Q: What surface does this minibinder cover on its target, a response regulator from Undibacterium?

The target sequence is MGNTSTWIAVVDDEEGIRRSLLRLLRSAGLEAHAFVSGKVFLGSLESRQPACVLLDLHMLDMSGFAVIAQLAQIAPELPVVILTGQEVSEKQRNADLAHALAVLQKPVDDQELFAAITSALIKKDKQPLYHSTNPVIAK

The starting binder, 81 residues long, is SKKMKLEEIEKISPAFKKELEENPDVAESETFKKAVKMVESGASDEELKEFMRKVEEKYGGVNPRLVLLVRFLFFLYRKNN

A: It covers a mostly helical surface, where the target's nonpolar L24, L30, F114, A115, L121 and I122 lie among polar residues such as D110, Q111, T118, S119, D125 and K126. The binder's helix 6 makes most of the contacts, with a contribution from helix 2. All the structures and effects here are computed, judged at a predicted interface rather than measured. Each mutant is compared with its parent, the best design up to that point.

Q: What does L6K do, in the binder's helix 1?

A: It leaves predicted binding about the same. Neither leucine nor lysine keeps steady contact with the target, which may be why the added charge matters so little. The parent keeps L6.

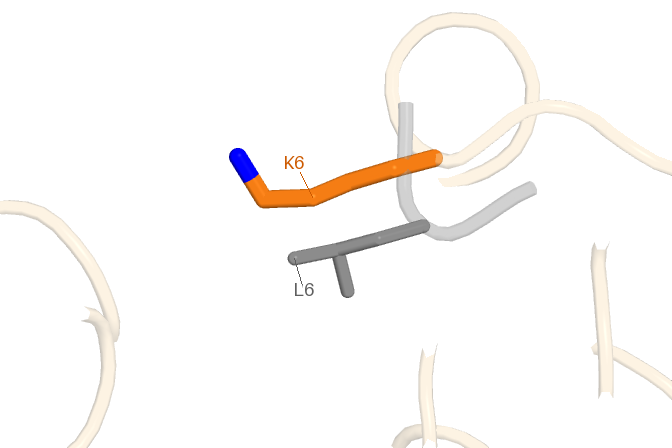
L6K has no target residue near enough to draw; close-ups show old side chains in gray, new ones in orange and target residues in blue. Only one of the repeated predictions is pictured each time, with dashes for its possible hydrogen bonds; the text counts only contacts that most of the models share.

Q: And L68H, in helix 6?

A: This is predicted to improve binding. Leucine rests against target L121 and I122, and histidine keeps both contacts while adding a hydrogen bond to target D125. Its ring seems to suit a spot where nonpolar surface meets an acidic group. Although binder E19 loses its hydrogen bond to target S119, this mutant becomes the parent.

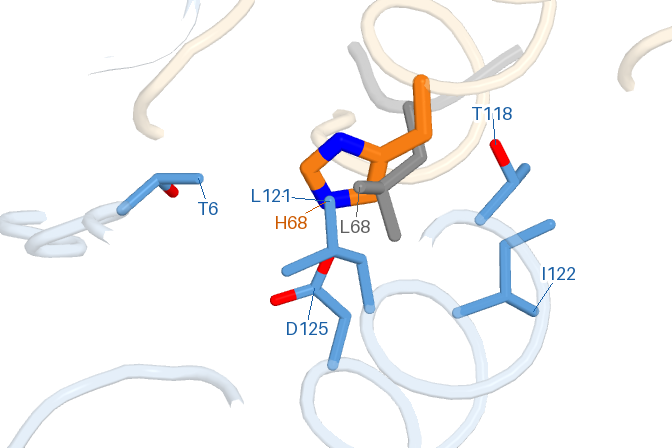
L68H is shown with target T6, T118, L121, I122 and D125.

Q: How does N23H+P64N+H68L fare?

A: The combination is predicted to impair binding and is set aside. Binder loop position 23 only grazes target I122 and K126 either way. Target D125 loses its hydrogen bond from binder position 68, but gains one from N64 and a salt bridge from R65. Binder R78 also releases the backbone of target S27. Losing the histidine may be the cost, though this mutant cannot separate the three changes.

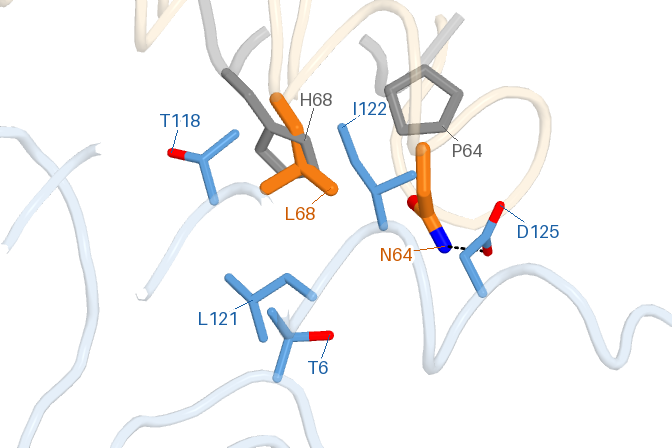
H68L and P64N appear beside target T6, T118, L121, I122 and D125.

Q: What about E8S+I12S+R71L?

A: It is predicted to impair binding severely, so the parent stands. In the parent's helix 1, E8 has no stable target contact and I12 just brushes target Q111, while R71 in helix 6 lies against target L30 and F114. The mutant cannot be placed reliably on the target. R71L is the natural suspect, but the serines could also unsettle the binder's fold.

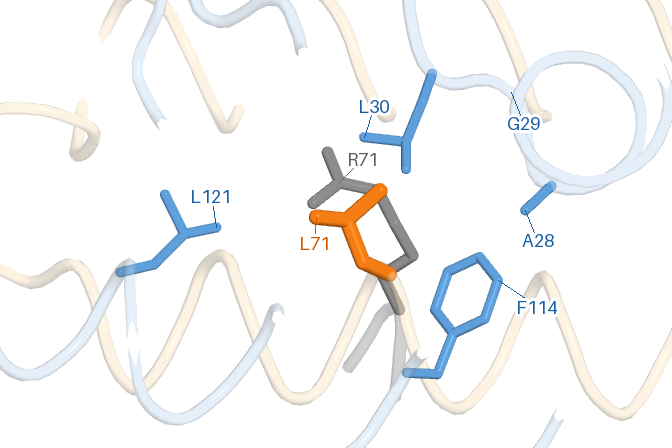
R71L is drawn with target A28, G29, L30, F114 and L121.

Q: What happens with F72H, in helix 6?

A: A large impairment of binding is predicted. Phenylalanine sits against target F114, A115 and T118, and with histidine no dependable arrangement of the complex emerges. A smaller, more polar ring probably serves this largely nonpolar patch poorly. F72 stays.

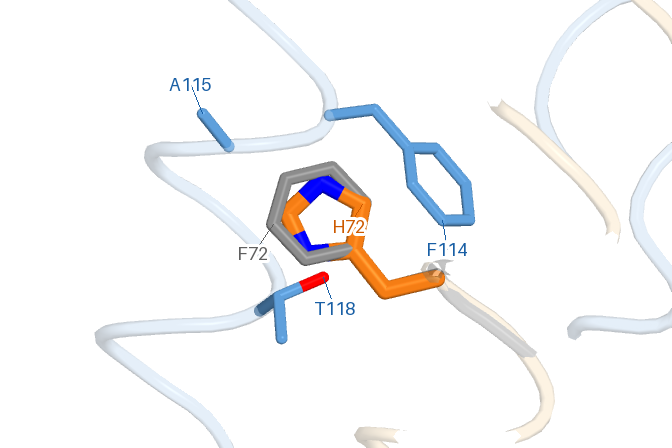
F72H, laid onto the parent's pose, is shown with target F114, A115 and T118.

Q: And P64R, in the same helix?

A: Predicted binding hardly moves, and the change is not adopted. Proline touches target D125. Arginine keeps that contact, adding a salt bridge to D125 and a hydrogen bond to the backbone of target T4, while binder R78 loses its bond to target S27. New polar contacts need not bring a net gain, perhaps because the groups must shed water to form them.

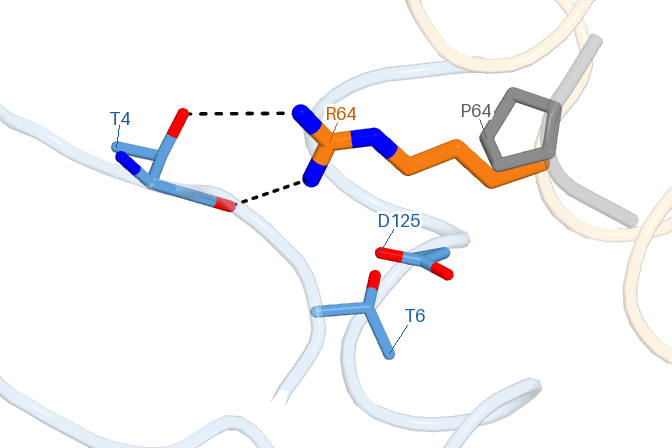
P64R appears with target T4, T6 and D125.

Q: What does E19L do, in helix 2?

A: It is predicted to improve binding and is carried forward. In the parent, glutamate leans on target I122 without its original hydrogen bond to S119. Leucine instead settles against target T118 and S119. It plausibly covers this part of the helix without the cost of bringing an unpaired charge into the interface.

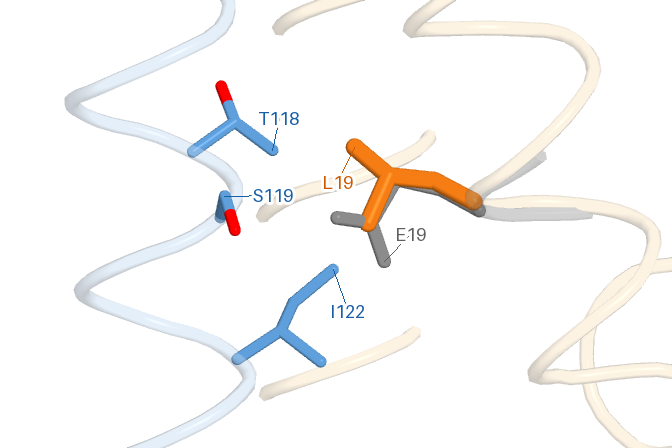
E19L is shown against target T118, S119 and I122.

Q: How does L19V compare?

A: Valine is predicted to impair binding. Where leucine fits against target T118 and S119, valine only skims S119 and I122, and binder N80 loses its hydrogen bond to target Q111. Being nonpolar is apparently not enough, as the shorter side chain seems to lack the reach. L19 stays.

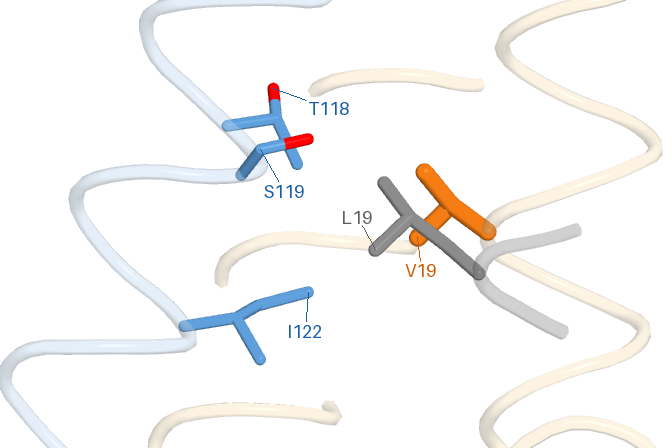
L19V is drawn beside target T118, S119 and I122.

Q: What comes of K58E+P64R+R65V?

A: Together they are predicted to improve binding, and all three enter the parent. Binder position 58, in helix 5, has no steady target contact before or after. R64 retains proline's contact with target D125 and adds a hydrogen bond to target T6. V65 meets target I122, as arginine does, and also K126, while binder L19 gains contact with I122. Closer nonpolar packing may contribute, but no single change can take the credit, and P64R alone is about neutral in an earlier parent.

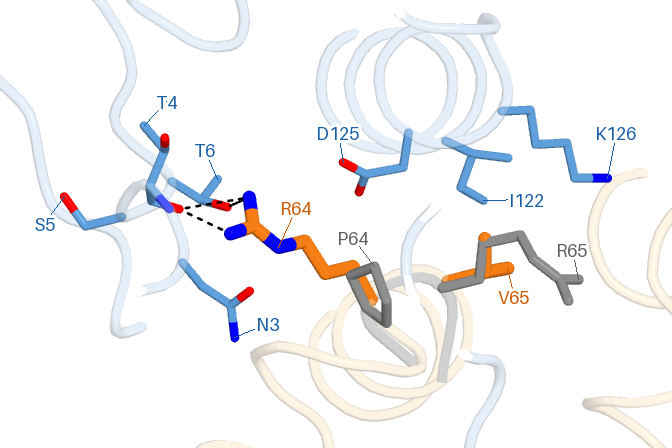
R65V and P64R appear with target N3, T4, S5, T6, I122, D125 and K126.

Q: What does H68L do by itself in this parent?

A: It is predicted to impair binding, so H68 remains. Leucine still contacts target L121 and I122 but cannot hydrogen-bond to D125. Binder L19, V65 and R78 lose their respective contacts with target I122, K126 and S27, although binder R71 gains a bond to the backbone of target A28. The swap gives a consistent answer in both directions, suggesting that histidine's bond to D125 is valuable.

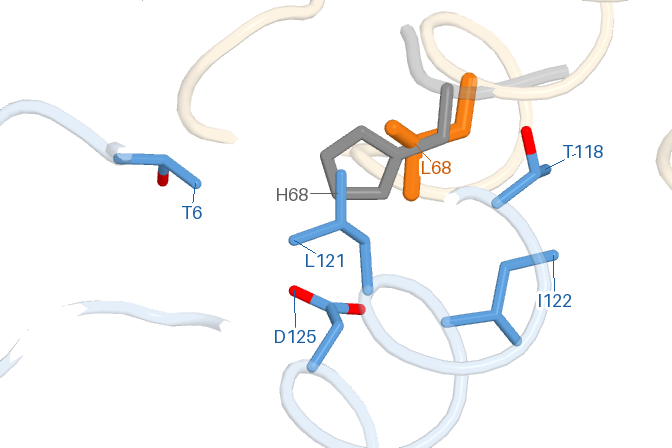
H68L is shown among target T6, T118, L121, I122 and D125.

Q: And R71P?

A: Proline here is predicted to impair binding greatly and is not kept. Arginine's contacts with target L30 and F114 vanish with no lasting replacement, and binder N80 loses its bond to target Q111. Proline lacks the backbone hydrogen that a helix uses, so it may distort helix 6 as well as remove a long packing side chain.

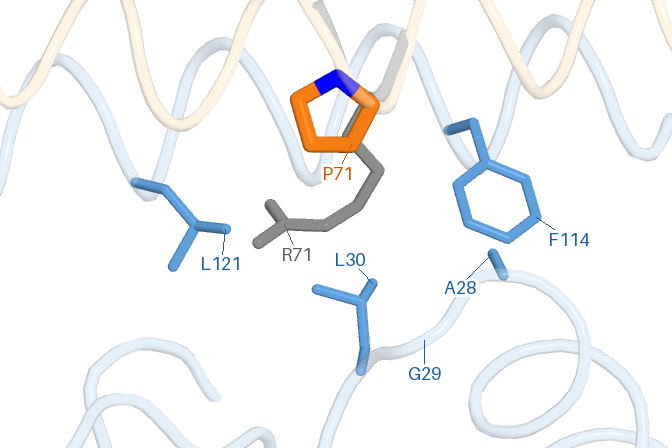
R71P is drawn near target A28, G29, L30, F114 and L121.

Q: What is the result of F72E?

A: The prediction is impaired binding, and the parent keeps F72. Glutamate still touches target F114 and T118, even hydrogen-bonding to T118, but gives up A115. Binder R71 also loses target F114, and binder R78 its bond to target S27. As with histidine, a polar group seems a poor substitute for the broad hydrophobic ring.

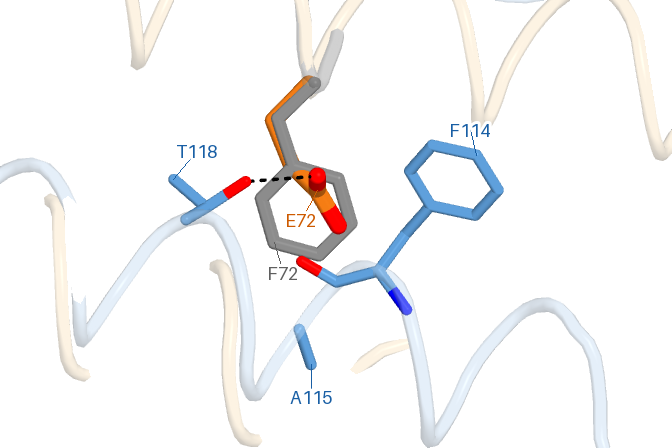
F72E appears against target F114, A115 and T118.

Q: How about I12V+L19Y+L76V?

A: This mutant is predicted to impair binding sharply and is dropped. Binder position 12 remains marginal to the interface, Y19 keeps target I122 but loses T118, and V76 only grazes target Q111, which leucine rests against. The whole binder shifts. Its S13, A15 and V65 pick up target A115, S119 and D125, respectively, while its N23, R64 and V65 lose contacts with K126, D125 and I122. The bulky tyrosine might drive the shift, but the valines could share the blame.

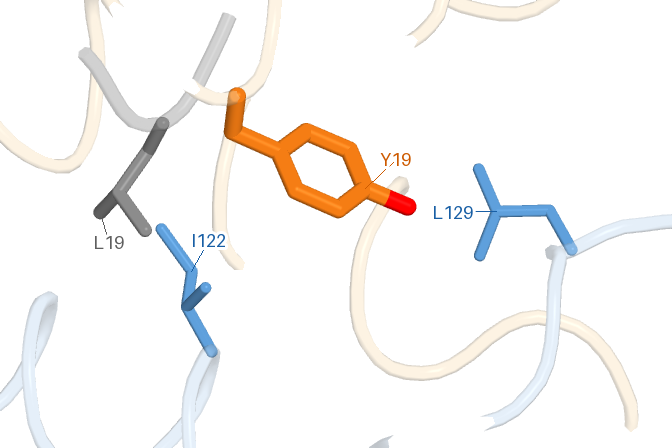
L19Y is shown with target I122 and L129, with the old binder laid onto the new pose.

Q: What does R64K do?

A: Binding is predicted to stay about level, and R64 is retained. Lysine preserves the contact with target D125 but loses the hydrogen bond to target T6, which suggests that this bond contributes little.

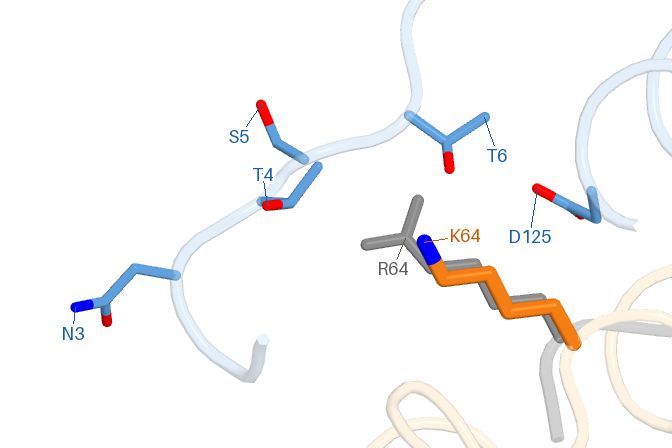
R64K is drawn with target N3, T4, S5, T6 and D125.

Q: And R78E, toward the end of helix 6?

A: The charge reversal makes little difference to predicted binding. Arginine hydrogen-bonds to the backbone of target S27, whereas glutamate finds no regular partner, and binder V65 loses touch with target K126. The S27 bond therefore looks dispensable, and its loss is unlikely to explain the other mutants' results. The parent is unchanged.

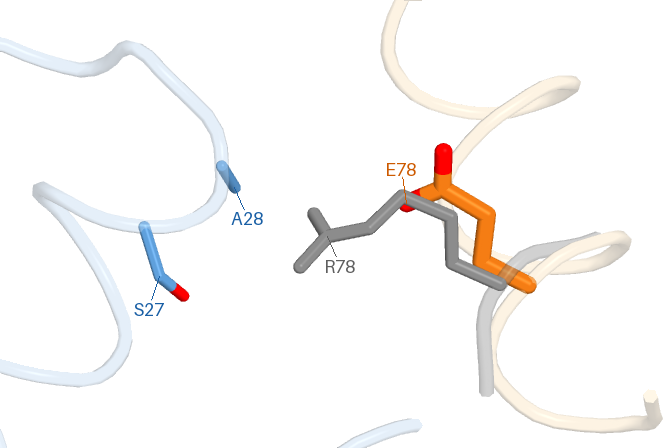
R78E appears beside target S27 and A28.

Q: What about M52S, in helix 5?

A: It is essentially neutral for predicted binding and is not taken up. Neither methionine nor serine engages the target steadily, so the smaller side chain has no direct contact to lose.

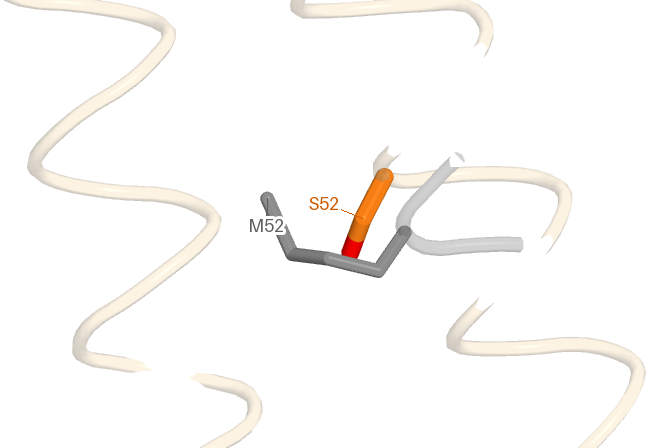
M52S is shown with no target residue close enough to draw.

Q: How does L19P fare?

A: It is predicted to impair binding heavily, so leucine stays. L19 lies against target T118 and I122, while proline scarcely reaches I122. Binder V65 also loses target K126, and binder N80 its bond to target Q111. Proline probably combines too little reach with a disturbance of helix 2.

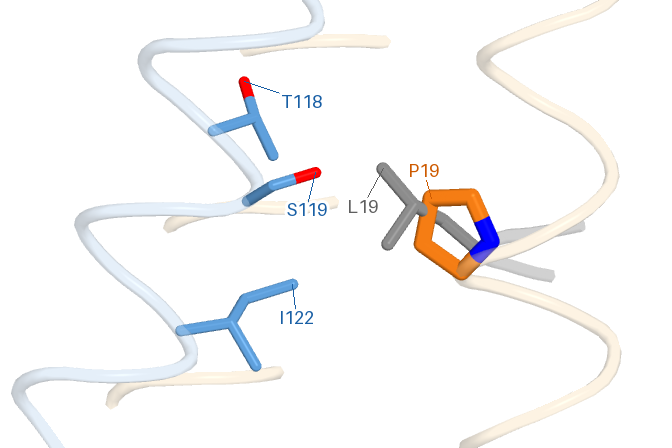
L19P is drawn against target T118, S119 and I122.

Q: And L69I, in helix 6?

A: No appreciable change in binding is predicted. Both isomers contact target I122, so this spot seems to accept either branching pattern. Binder K79 loses its contact with target Q111 at no evident cost. The parent keeps L69.

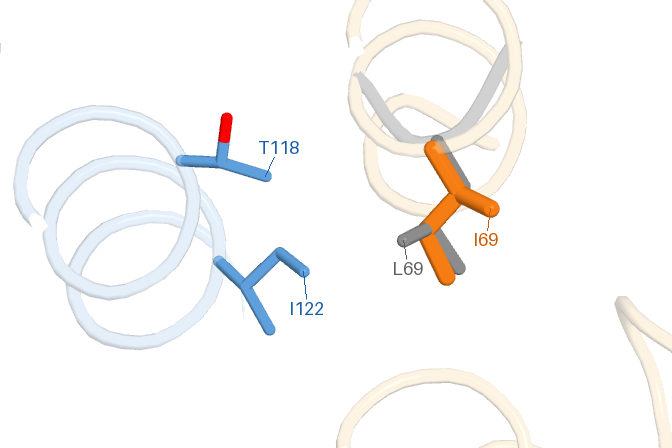
L69I appears with target T118 and I122.

Q: What does R71S do?

A: Serine is predicted to impair binding by a wide margin and is rejected. It gives up arginine's contacts with target L30 and F114 and merely brushes A28. Binder L19, V65 and R78 also lose target I122, K126 and S27, respectively. Serine disrupts helices less than proline does, so the missing arginine side chain is the likely common cause.

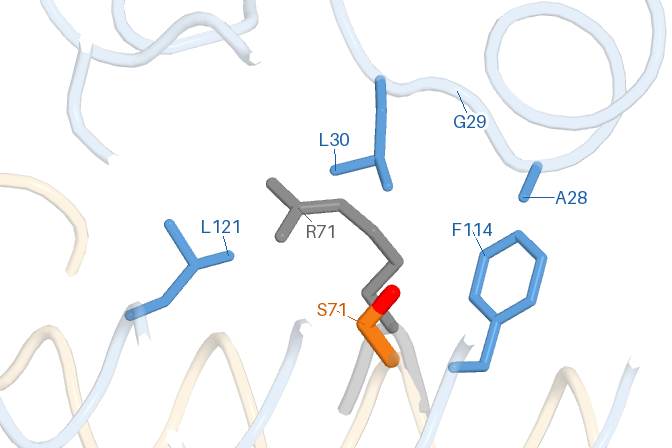
R71S is shown near target A28, G29, L30, F114 and L121.

Q: Which design comes out best overall?

A: The one carrying E19L+K58E+P64R+R65V+L68H, which together are predicted to improve binding greatly over the start, with a confidently modelled interface.

Its sequence is SKKMKLEEIEKISPAFKKLLEENPDVAESETFKKAVKMVESGASDEELKEFMRKVEEEYGGVNRVLVHLVRFLFFLYRKNN

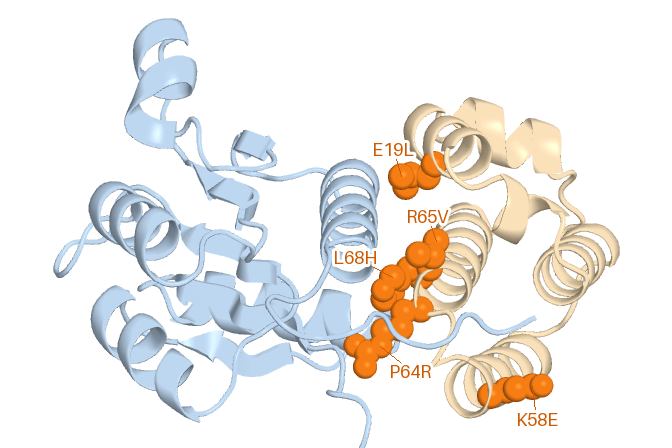
The whole final complex has the target in pale blue and the binder in pale orange, with side chains that differ from the start as orange spheres.

Q: So what does this target want from a binder?

A: The predictions favor a helix that covers the patch around target F114, with a hydrophobic aromatic ring at binder position 72 and a long arginine at 71 reaching target L30. They favor histidine at 68, which packs against target L121 and I122 while bonding to D125, and leucine at 19 to cover the surface near target T118. Binder F75, L76, K79 and N80 complete the interface around target D110 and Q111, though none is changed alone.

Binder E58, R64 and V65 are favored as a set. There is latitude for lysine at 64, isoleucine at 69 and glutamate at 78, and for the changes away from the interface at 6 and 52.

The predictions argue against histidine or glutamate at 72, serine or proline at 71, leucine at 68, and glutamate, valine or proline at 19. Leucine at 71 and tyrosine at 19 are suspect too, but appear only alongside other changes. An added hydrogen bond seems most promising where the side chain also preserves the nonpolar packing around it.